# Mutating a nanobody against 30S ribosomal protein S6–L-glutamate ligase

The surface covered by the nanobody ran from a glutamate-rich helix, across a loop and a strand bearing lysine and tyrosine, to the end of another helix. It mixed charged side chains with a small hydrophobic patch and accessible backbone groups. It belonged to the 30S ribosomal protein S6–L-glutamate ligase from Nitrospirota, of which this sequence may be a single domain.

Target sequence: MTKKVAVLVRDRQHEALRMAVGLTLADNSVSVFVMDTRLASDKNIEMSVETLGDMNAKIYSNNPENKFTQMATEEIAQALTEYDIVIPY

Starting nanobody (VHH): EVQLVESGGGLVQPGGSLRLSCAASGFTLSDNFSSWVRQAPGKGLEWIGRILPGGSVFYNPSLKSLVTISRDNSKNTLYLQMNSLRAEDTATYYCATDIQVYGGGYAPEYWGQGTTVTVSS

Modelled complex:
Amino acid sequence: MTKKVAVLVRDRQHEALRMAVGLTLADNSVSVFVMDTRLASDKNIEMSVETLGDMNAKIYSNNPENKFTQMATEEIAQALTEYDIVIPY
Amino acid sequence: EVQLVESGGGLVQPGGSLRLSCAASGFTLSDNFSSWVRQAPGKGLEWIGRILPGGSVFYNPSLKSLVTISRDNSKNTLYLQMNSLRAEDTATYYCATDIQVYGGGYAPEYWGQGTTVTVSS
Repeated sequence: MTKKVAVLVRDRQHEALRMAVGLTLADNSVSVFVMDTRLASDKNIEMSVETLGDMNAKIYSNNPENKFTQMATEEIAQALTEYDIVIPY
Repeated sequence: EVQLVESGGGLVQPGGSLRLSCAASGFTLSDNFSSWVRQAPGKGLEWIGRILPGGSVFYNPSLKSLVTISRDNSKNTLYLQMNSLRAEDTATYYCATDIQVYGGGYAPEYWGQGTTVTVSS
């Protein structure tokens, strides 16, 4: 049975994205929520985002500076109740 | 094959009502976040609302009193009910889901082709 996992990306962005990639490769349904801060644009983060896209993981953000599907903070809070596991970073 | 097909658009008089449909195939609609978005002629995209897999709905505050989003899981179909329509509601209406399309890096949403609503006397 596939687990539905939410990964919250805040301050520890590299670690959060590495976890998200690993969970996706382990055949979980992964959604990434980039919370509040602008996602850094270094090569490792860019590779992780590209890998997540190739593996069909979903990426959202409440910060319009991030070019992902936009969700307001209140909407994200409700959405998180629908996940089996929530991993905050 | 993943498809989203909007229907139900057309000409409607001001003050009227209309229900748009978005039939999904190739995936289970209720496993995904689904949205309605519209684009008036010559304008940008305007988000209408989103329904979550569990059925909770979030609306654009400026449209909240005019629209209702619902989903019929047995028909794998998303609906947009619009009431008290005004000329400014003239737009192409799209449904979109967060279903993933394999390959090509990150893509935020998969979109239907749209259905056009014209509100005019």

All structures and outcomes here were computed, with no binding measurements behind them. Residues are numbered sequentially along each chain, not by an antibody scheme.

All three binding loops reached the target. In CDR1, Phe33 lay against target Tyr60, Met71 and Ala79. CDR2 followed the target helix from Glu74 to Glu82, with binder Arg50 forming a salt bridge to Glu75. CDR3 covered the target strand from Lys58 to Tyr60 and the neighboring loops. Each design was built from and compared with the baseline, the best design up to that point, and only improvements were carried forward.

## Design 1: asparagine 32 to aspartate, glycine 104 to proline

Predicted binding was weaker with this pair. In the baseline, Asn32 in CDR1 hydrogen-bonded to target Lys58, and Gly104 in CDR3 grazed target Asp54. Aspartate could in principle pair with lysine, but the mutant had no reliable pose to show it. Either the added charge or a stiffened CDR3 may have been responsible.

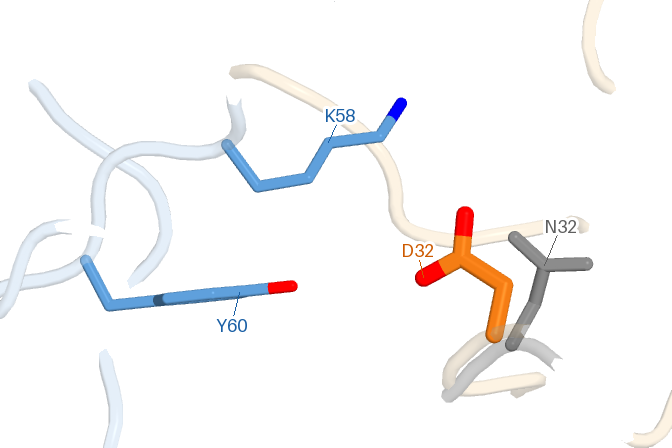
Asparagine 32 to aspartate near target Lys58 and Tyr60, with the old side chain gray, the new one orange and target residues blue. Throughout, dashed lines are the polar contacts of just the one model drawn; the text goes by what most predictions agree on, which may be fewer bonds.

## Design 2: tyrosine 106 to serine

Serine at this CDR3 position was predicted to be harmful. Tyr106 had rested against target Ile59 and Phe68 while hydrogen-bonding to the backbones of Ile59 and Thr69 and to the Thr69 side chain. The mutant's placement was uncertain, but serine was probably too short to replace the ring or carry a hydroxyl as far.

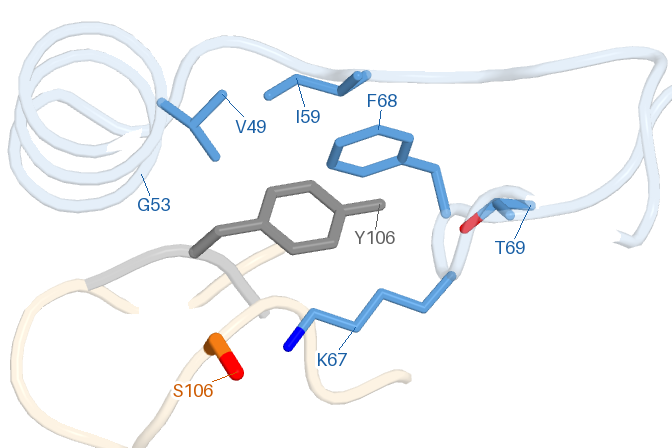
Tyrosine 106 to serine beside target Ile59, Phe68 and Thr69.

## Design 3: glutamine 100 to proline, tyrosine 106 to serine

This double CDR3 mutant was inferior by the score. It replaced Gln100, which had leaned on target Asn56, and again removed the Tyr106 ring. No dependable complex emerged. Because serine alone had already been unfavorable, the proline's share could not be judged.

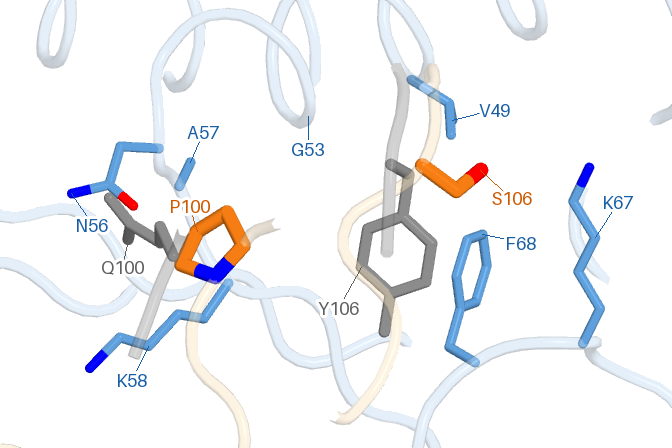
Glutamine 100 to proline and tyrosine 106 to serine, with target Asn56, Lys58 and Phe68.

## Design 4: proline 53 to lysine, aspartate 98 to glutamate

Predicted affinity decreased sharply. Pro53 in CDR2 had contacted target Glu82, while Asp98 in CDR3 formed a salt bridge with target Lys58 and a hydrogen bond with Tyr60. The new contacts were unresolved. Glutamate kept the charge but may have overreached those partners, and losing the proline may have loosened CDR2.

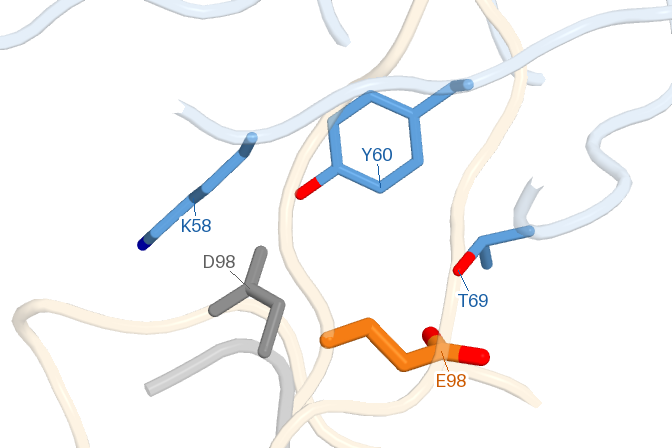
Aspartate 98 to glutamate, overlaid on the baseline pose, with target Lys58, Tyr60 and Thr69.

## Design 5: phenylalanine 33 to threonine, aspartate 98 to isoleucine

The nanobody was predicted to bind much more weakly, and it could not be placed with confidence. Threonine offered less surface than Phe33 to the target's hydrophobic patch, and isoleucine could make neither of Asp98's polar bonds to target Lys58 and Tyr60. Either loss could have explained the drop.

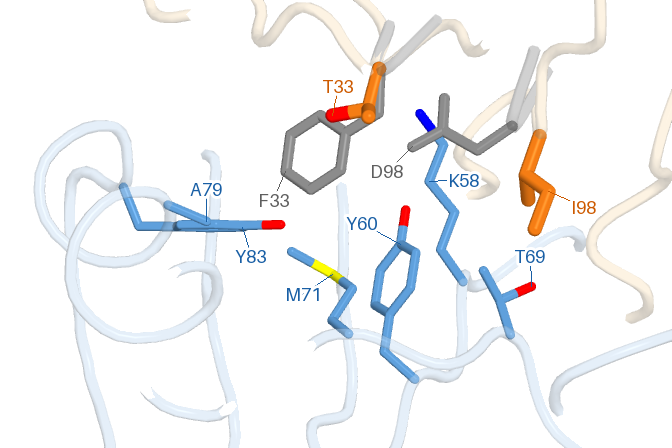
Phenylalanine 33 to threonine and aspartate 98 to isoleucine, overlaid on the baseline pose, with target Lys58, Tyr60 and Met71.

## Design 6: phenylalanine 58 to tyrosine, tyrosine 102 to glycine

Together these mutations weakened predicted binding. Phe58 in CDR2 had lain along target Glu74, Glu75 and Gln78, and Tyr102 in CDR3 against target Asn56. One change added only a hydroxyl, whereas the other removed a whole ring and may have made CDR3 floppier. The mutant's pose was unclear, and the pairing left the cause open.

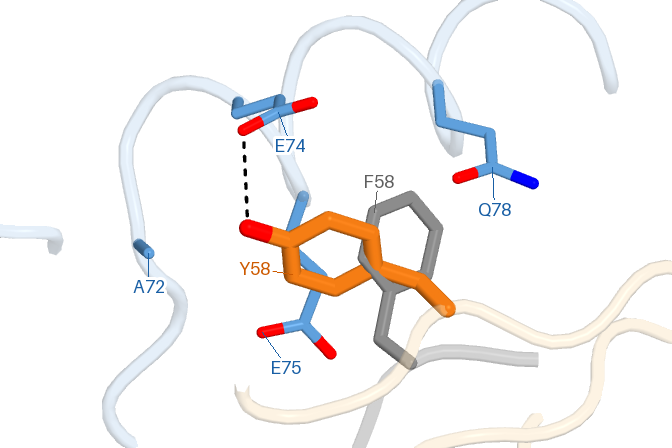
Phenylalanine 58 to tyrosine beside target Glu74, Glu75 and Gln78.

## Design 7: leucine 52 to isoleucine, glutamine 100 to tyrosine

By the score, this design was far inferior. Leu52 in CDR2 had sat on target Gln78 and Ala79, and Gln100 on target Asn56. Isoleucine branches closer to the backbone and tyrosine is bulkier than glutamine, so either may have fitted poorly, though no trustworthy pose showed a clash.

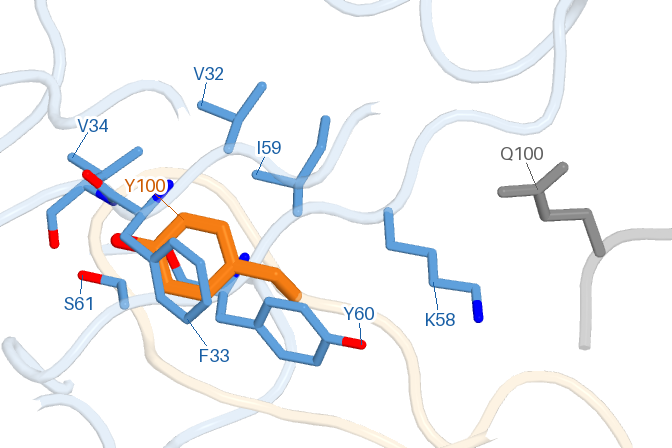
Glutamine 100 to tyrosine, overlaid on the baseline pose, with target Lys58, Ile59 and Tyr60.

## Design 8: tyrosine 106 to phenylalanine

Removing just the hydroxyl decreased predicted affinity. Phenylalanine retained the ring that had met target Ile59 and Phe68, but its side chain could not hydrogen-bond. Although the mutant's contacts were uncertain, the result suggested that this site needed the polar tip of tyrosine.

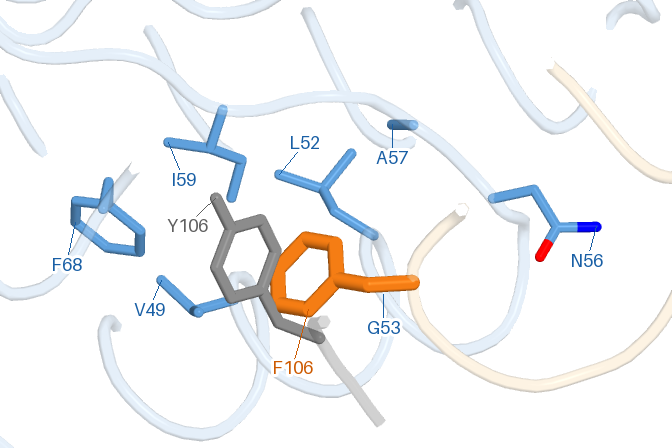
Tyrosine 106 to phenylalanine among target Val49, Ile59 and Phe68.

## Design 9: serine 56 to glycine

The glycine mutant was predicted to bind more weakly. Ser56 in CDR2 had touched and hydrogen-bonded to target Gln78. Losing that contact may have mattered in this baseline, or glycine may have made the loop too flexible. No firm pose was available to distinguish the two.

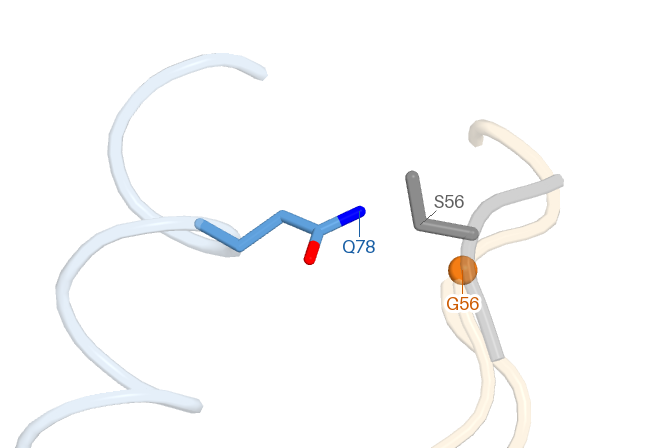
Serine 56 to glycine next to target Gln78.

## Design 10: glycine 104 to alanine, tyrosine 106 to arginine

These CDR3 mutations were predicted to be harmful in combination, and they left the binding mode undefined. Gly104 had only brushed target Asp54, whereas Tyr106 had supplied both packing and hydrogen bonds. A flexible, charged arginine probably reproduced those poorly, though the alanine could also have contributed.

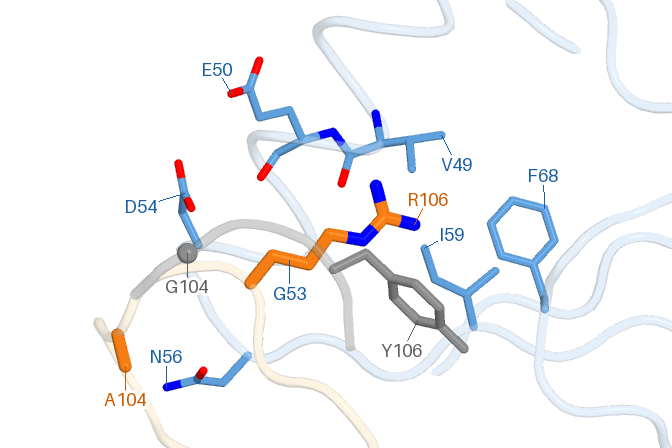
Glycine 104 to alanine and tyrosine 106 to arginine, overlaid on the baseline pose, with target Asp54, Ile59 and Phe68.

## Design 11: phenylalanine 58 to leucine, proline 108 to tyrosine

The result was inferior to the baseline by the score. Phe58 had covered part of the acidic helix, and the backbone of Pro108 in CDR3 had hydrogen-bonded to target Thr69. Leucine may have covered less, or tyrosine may have relaxed a backbone shape held by proline. The model was too uncertain to say.

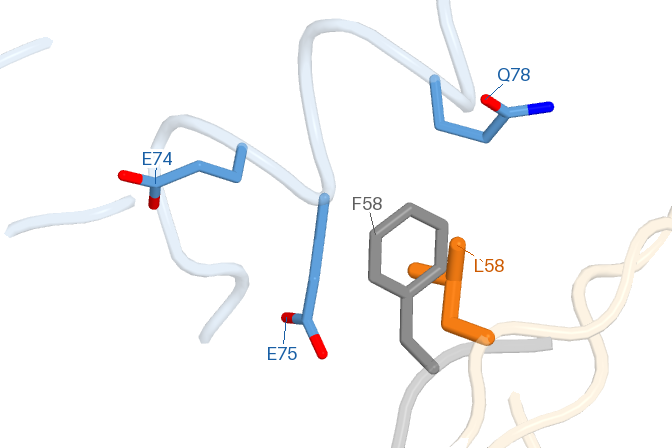
Phenylalanine 58 to leucine beside target Glu74, Glu75 and Gln78.

## Design 12: phenylalanine 33 to leucine, glycine 54 to histidine

Predicted affinity decreased with these two changes. Leucine kept position 33 hydrophobic but lacked the ring that had met target Tyr60 and Met71. Histidine added bulk in CDR2, where the Gly54 backbone had hydrogen-bonded to target Glu82. The new contacts could not be read, and neither mutation was isolated.

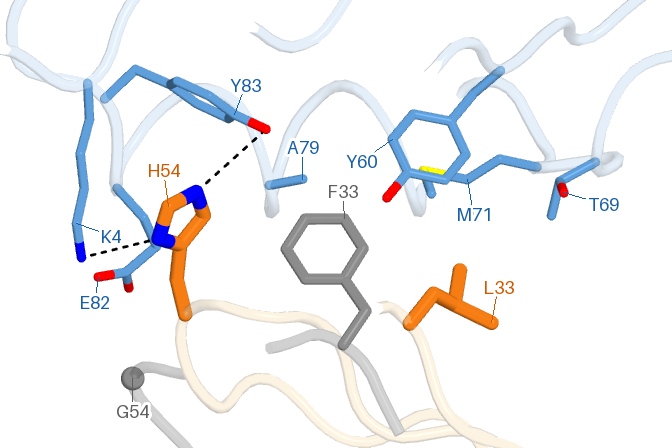
Phenylalanine 33 to leucine and glycine 54 to histidine, with target Tyr60, Met71 and Glu82.

## Design 13: asparagine 32 to proline, phenylalanine 33 to tryptophan

Predicted binding was far weaker after this change to CDR1, and no convincing complex formed. Proline removed the amide at a position that had hydrogen-bonded to target Lys58, and it restricted the backbone. Tryptophan may also have been too large for the patch that accommodated Phe33.

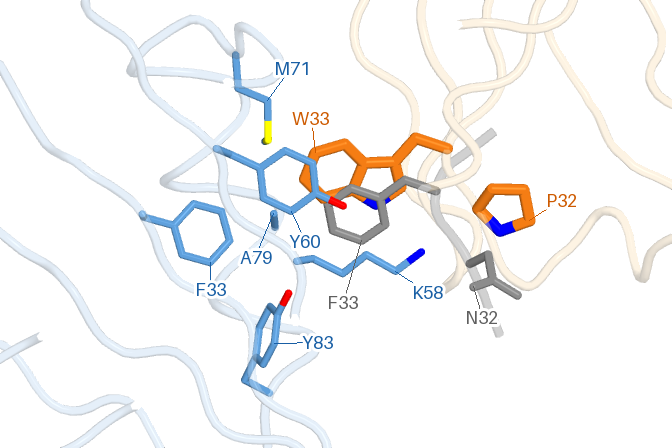
Asparagine 32 to proline and phenylalanine 33 to tryptophan, with target Lys58, Tyr60 and Met71.

## Design 14: glycine 105 to arginine, tyrosine 106 to arginine

The adjacent arginines brought a large decrease in predicted affinity. The Gly105 backbone had hydrogen-bonded to target Asp54, next to the contacts of Tyr106. Despite that nearby acid, the added positive charge yielded no well-defined pose. Losing both a compact glycine and the tyrosine plausibly disrupted the fit of CDR3.

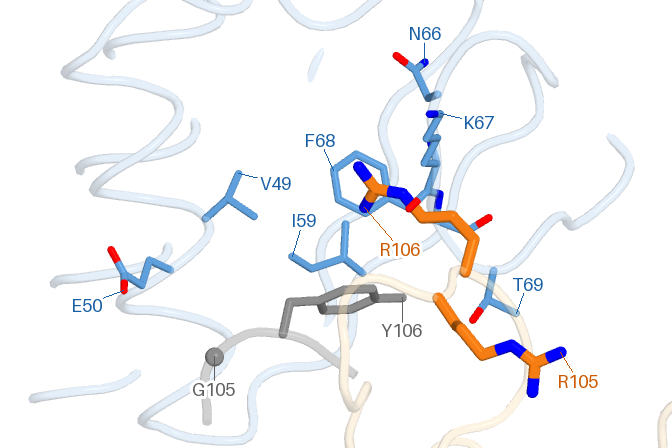
Glycine 105 to arginine and tyrosine 106 to arginine, overlaid on the baseline pose, with target Glu50, Ile59 and Phe68.

## Design 15: glycine 103 to glutamate

This single mutation was predicted to be harmful, so the starting nanobody remained the baseline. Gly103 in CDR3 had made only glancing contact with target Asp54. Glutamate may have been repelled by that acid or strained the loop, but the mutant's position was too doubtful to confirm either.

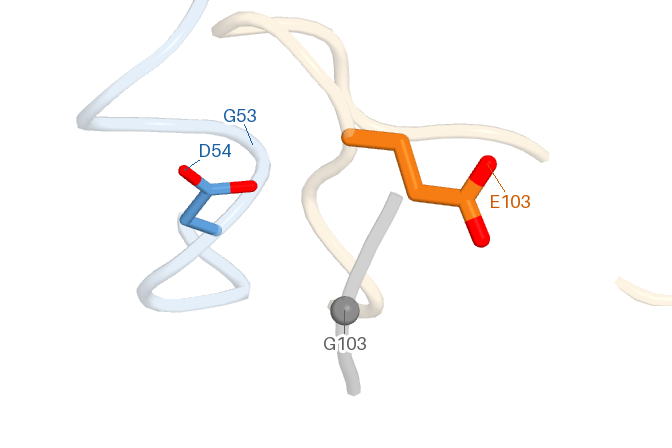
Glycine 103 to glutamate, overlaid on the baseline pose, with target Gly53 and Asp54.

## Design 16: leucine 52 to phenylalanine

With phenylalanine here, the nanobody was predicted to bind much more tightly, and it became the baseline. Leu52 had reached target Gln78 and Ala79. Phe52 kept both and extended to Glu75 and Glu82, spanning successive turns of the helix. Its broad ring probably suited the surface formed by the small alanine and the aliphatic stems of the surrounding polar side chains.

Elsewhere, binder Arg50 gained packing against target Met71. Target Gln78 lost its hydrogen bond from binder Ser56 and its contact with binder Phe58, losses that the gains apparently outweighed.

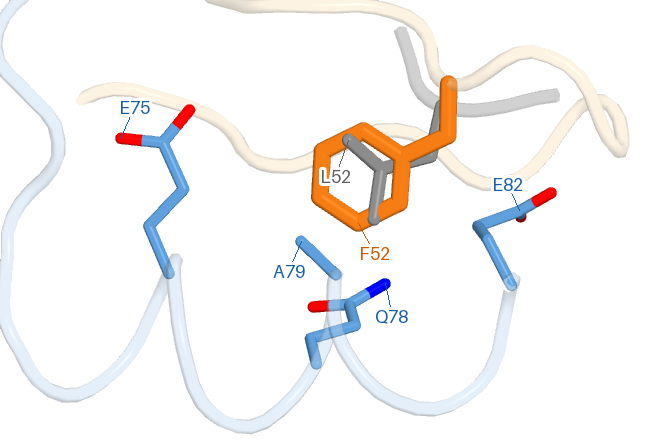
Leucine 52 to phenylalanine with target Glu75, Gln78, Ala79 and Glu82.

## Design 17: glycine 54 to arginine, serine 56 to asparagine

Predicted binding was stronger than for the Phe52 baseline, and both mutations were carried forward. Arg54 preserved the backbone hydrogen bond to target Glu82, added packing and a salt bridge with it, and hydrogen-bonded to the backbone of target Thr81. Ser56 had by then only skimmed target Gln78, and Asn56 made no consistent contact. Binder Phe33 also reached target Glu82, and binder Phe58 regained Gln78.

The contacts suggested a benefit from placing a long, positive side chain at the acidic end of the helix, but neither mutation was tried alone.

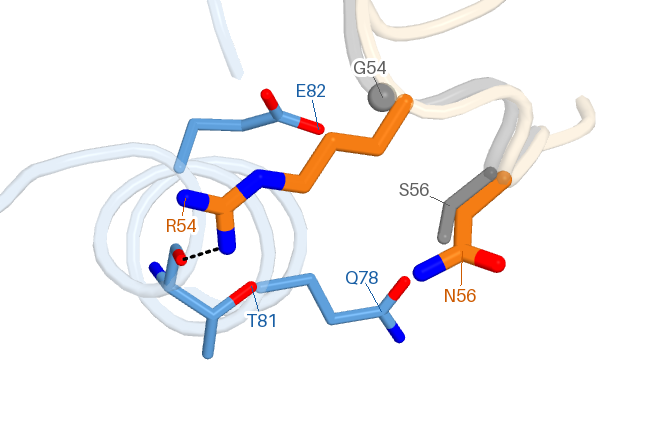
Glycine 54 to arginine and serine 56 to asparagine, with target Gln78, Thr81 and Glu82.

## Design 18: phenylalanine 58 to tyrosine

The added hydroxyl was predicted to be harmless but brought no clear gain, so the baseline kept Phe58. Both rings lay against target Glu74, Glu75 and Gln78, and tyrosine made no new hydrogen bond to the target. This pointed toward the loss of Tyr102 as the problem in design 6, although the baseline had changed in between.

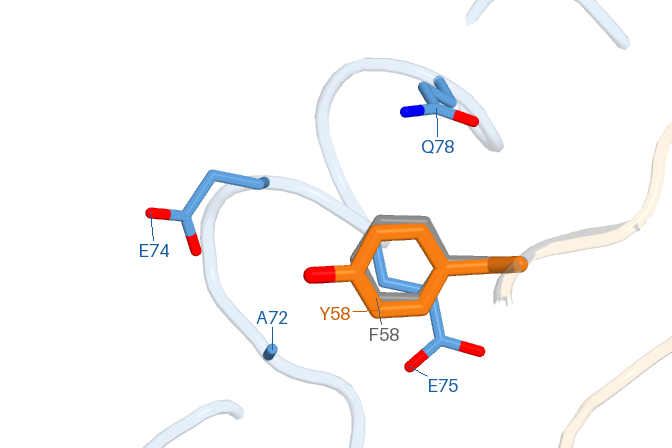
Phenylalanine 58 to tyrosine with target Ala72, Glu74, Glu75 and Gln78.

## The final nanobody

Design 17 was the best overall and was far superior to the start by the score. It carried leucine 52 to phenylalanine, glycine 54 to arginine and serine 56 to asparagine, all in CDR2. Its interface was modelled with confidence.

Final sequence: EVQLVESGGGLVQPGGSLRLSCAASGFTLSDNFSSWVRQAPGKGLEWIGRIFPRGNVFYNPSLKSLVTISRDNSKNTLYLQMNSLRAEDTATYYCATDIQVYGGGYAPEYWGQGTTVTVSS

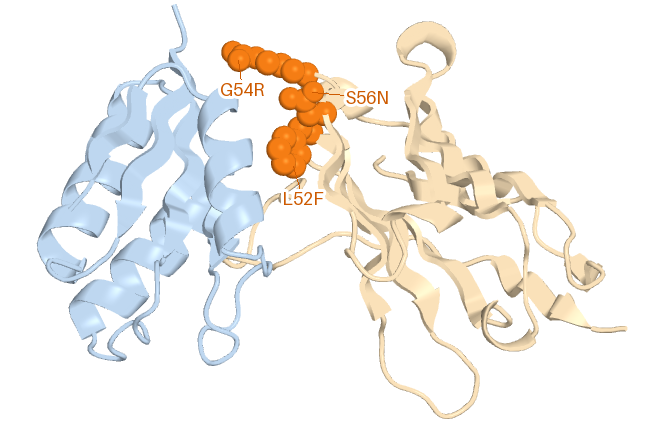
The whole final complex, with the target pale blue, the binder pale orange and side chains that differ from the start as orange spheres.

## What this target wants from a binder

Along the target's acidic helix, the predictions favored aromatic packing flanked by positive charge. Binder Phe52 covered target Ala79 and its neighbors, while binder Arg50 and Arg54 paired with target Glu75 and Glu82, respectively. Binder position 58 accepted phenylalanine or tyrosine, and framework Trp47 added contact with target Glu75.

Elsewhere, they favored the original binder residues: Phe33 on the hydrophobic patch, the short polar Asn32 and acidic Asp98 at target Lys58, and Tyr106 with both ring and hydroxyl. The evidence was most direct for Tyr106, since the others were changed only in pairs.

The predictions argued against replacing binder Tyr106, putting glutamate at position 103 near target Asp54, or, in the starting nanobody, trimming Ser56 to glycine. Paired mutations that resized Phe33, altered Asp98, added or removed prolines, or replaced CDR3 glycines were also disfavored, though their individual effects remained unknown.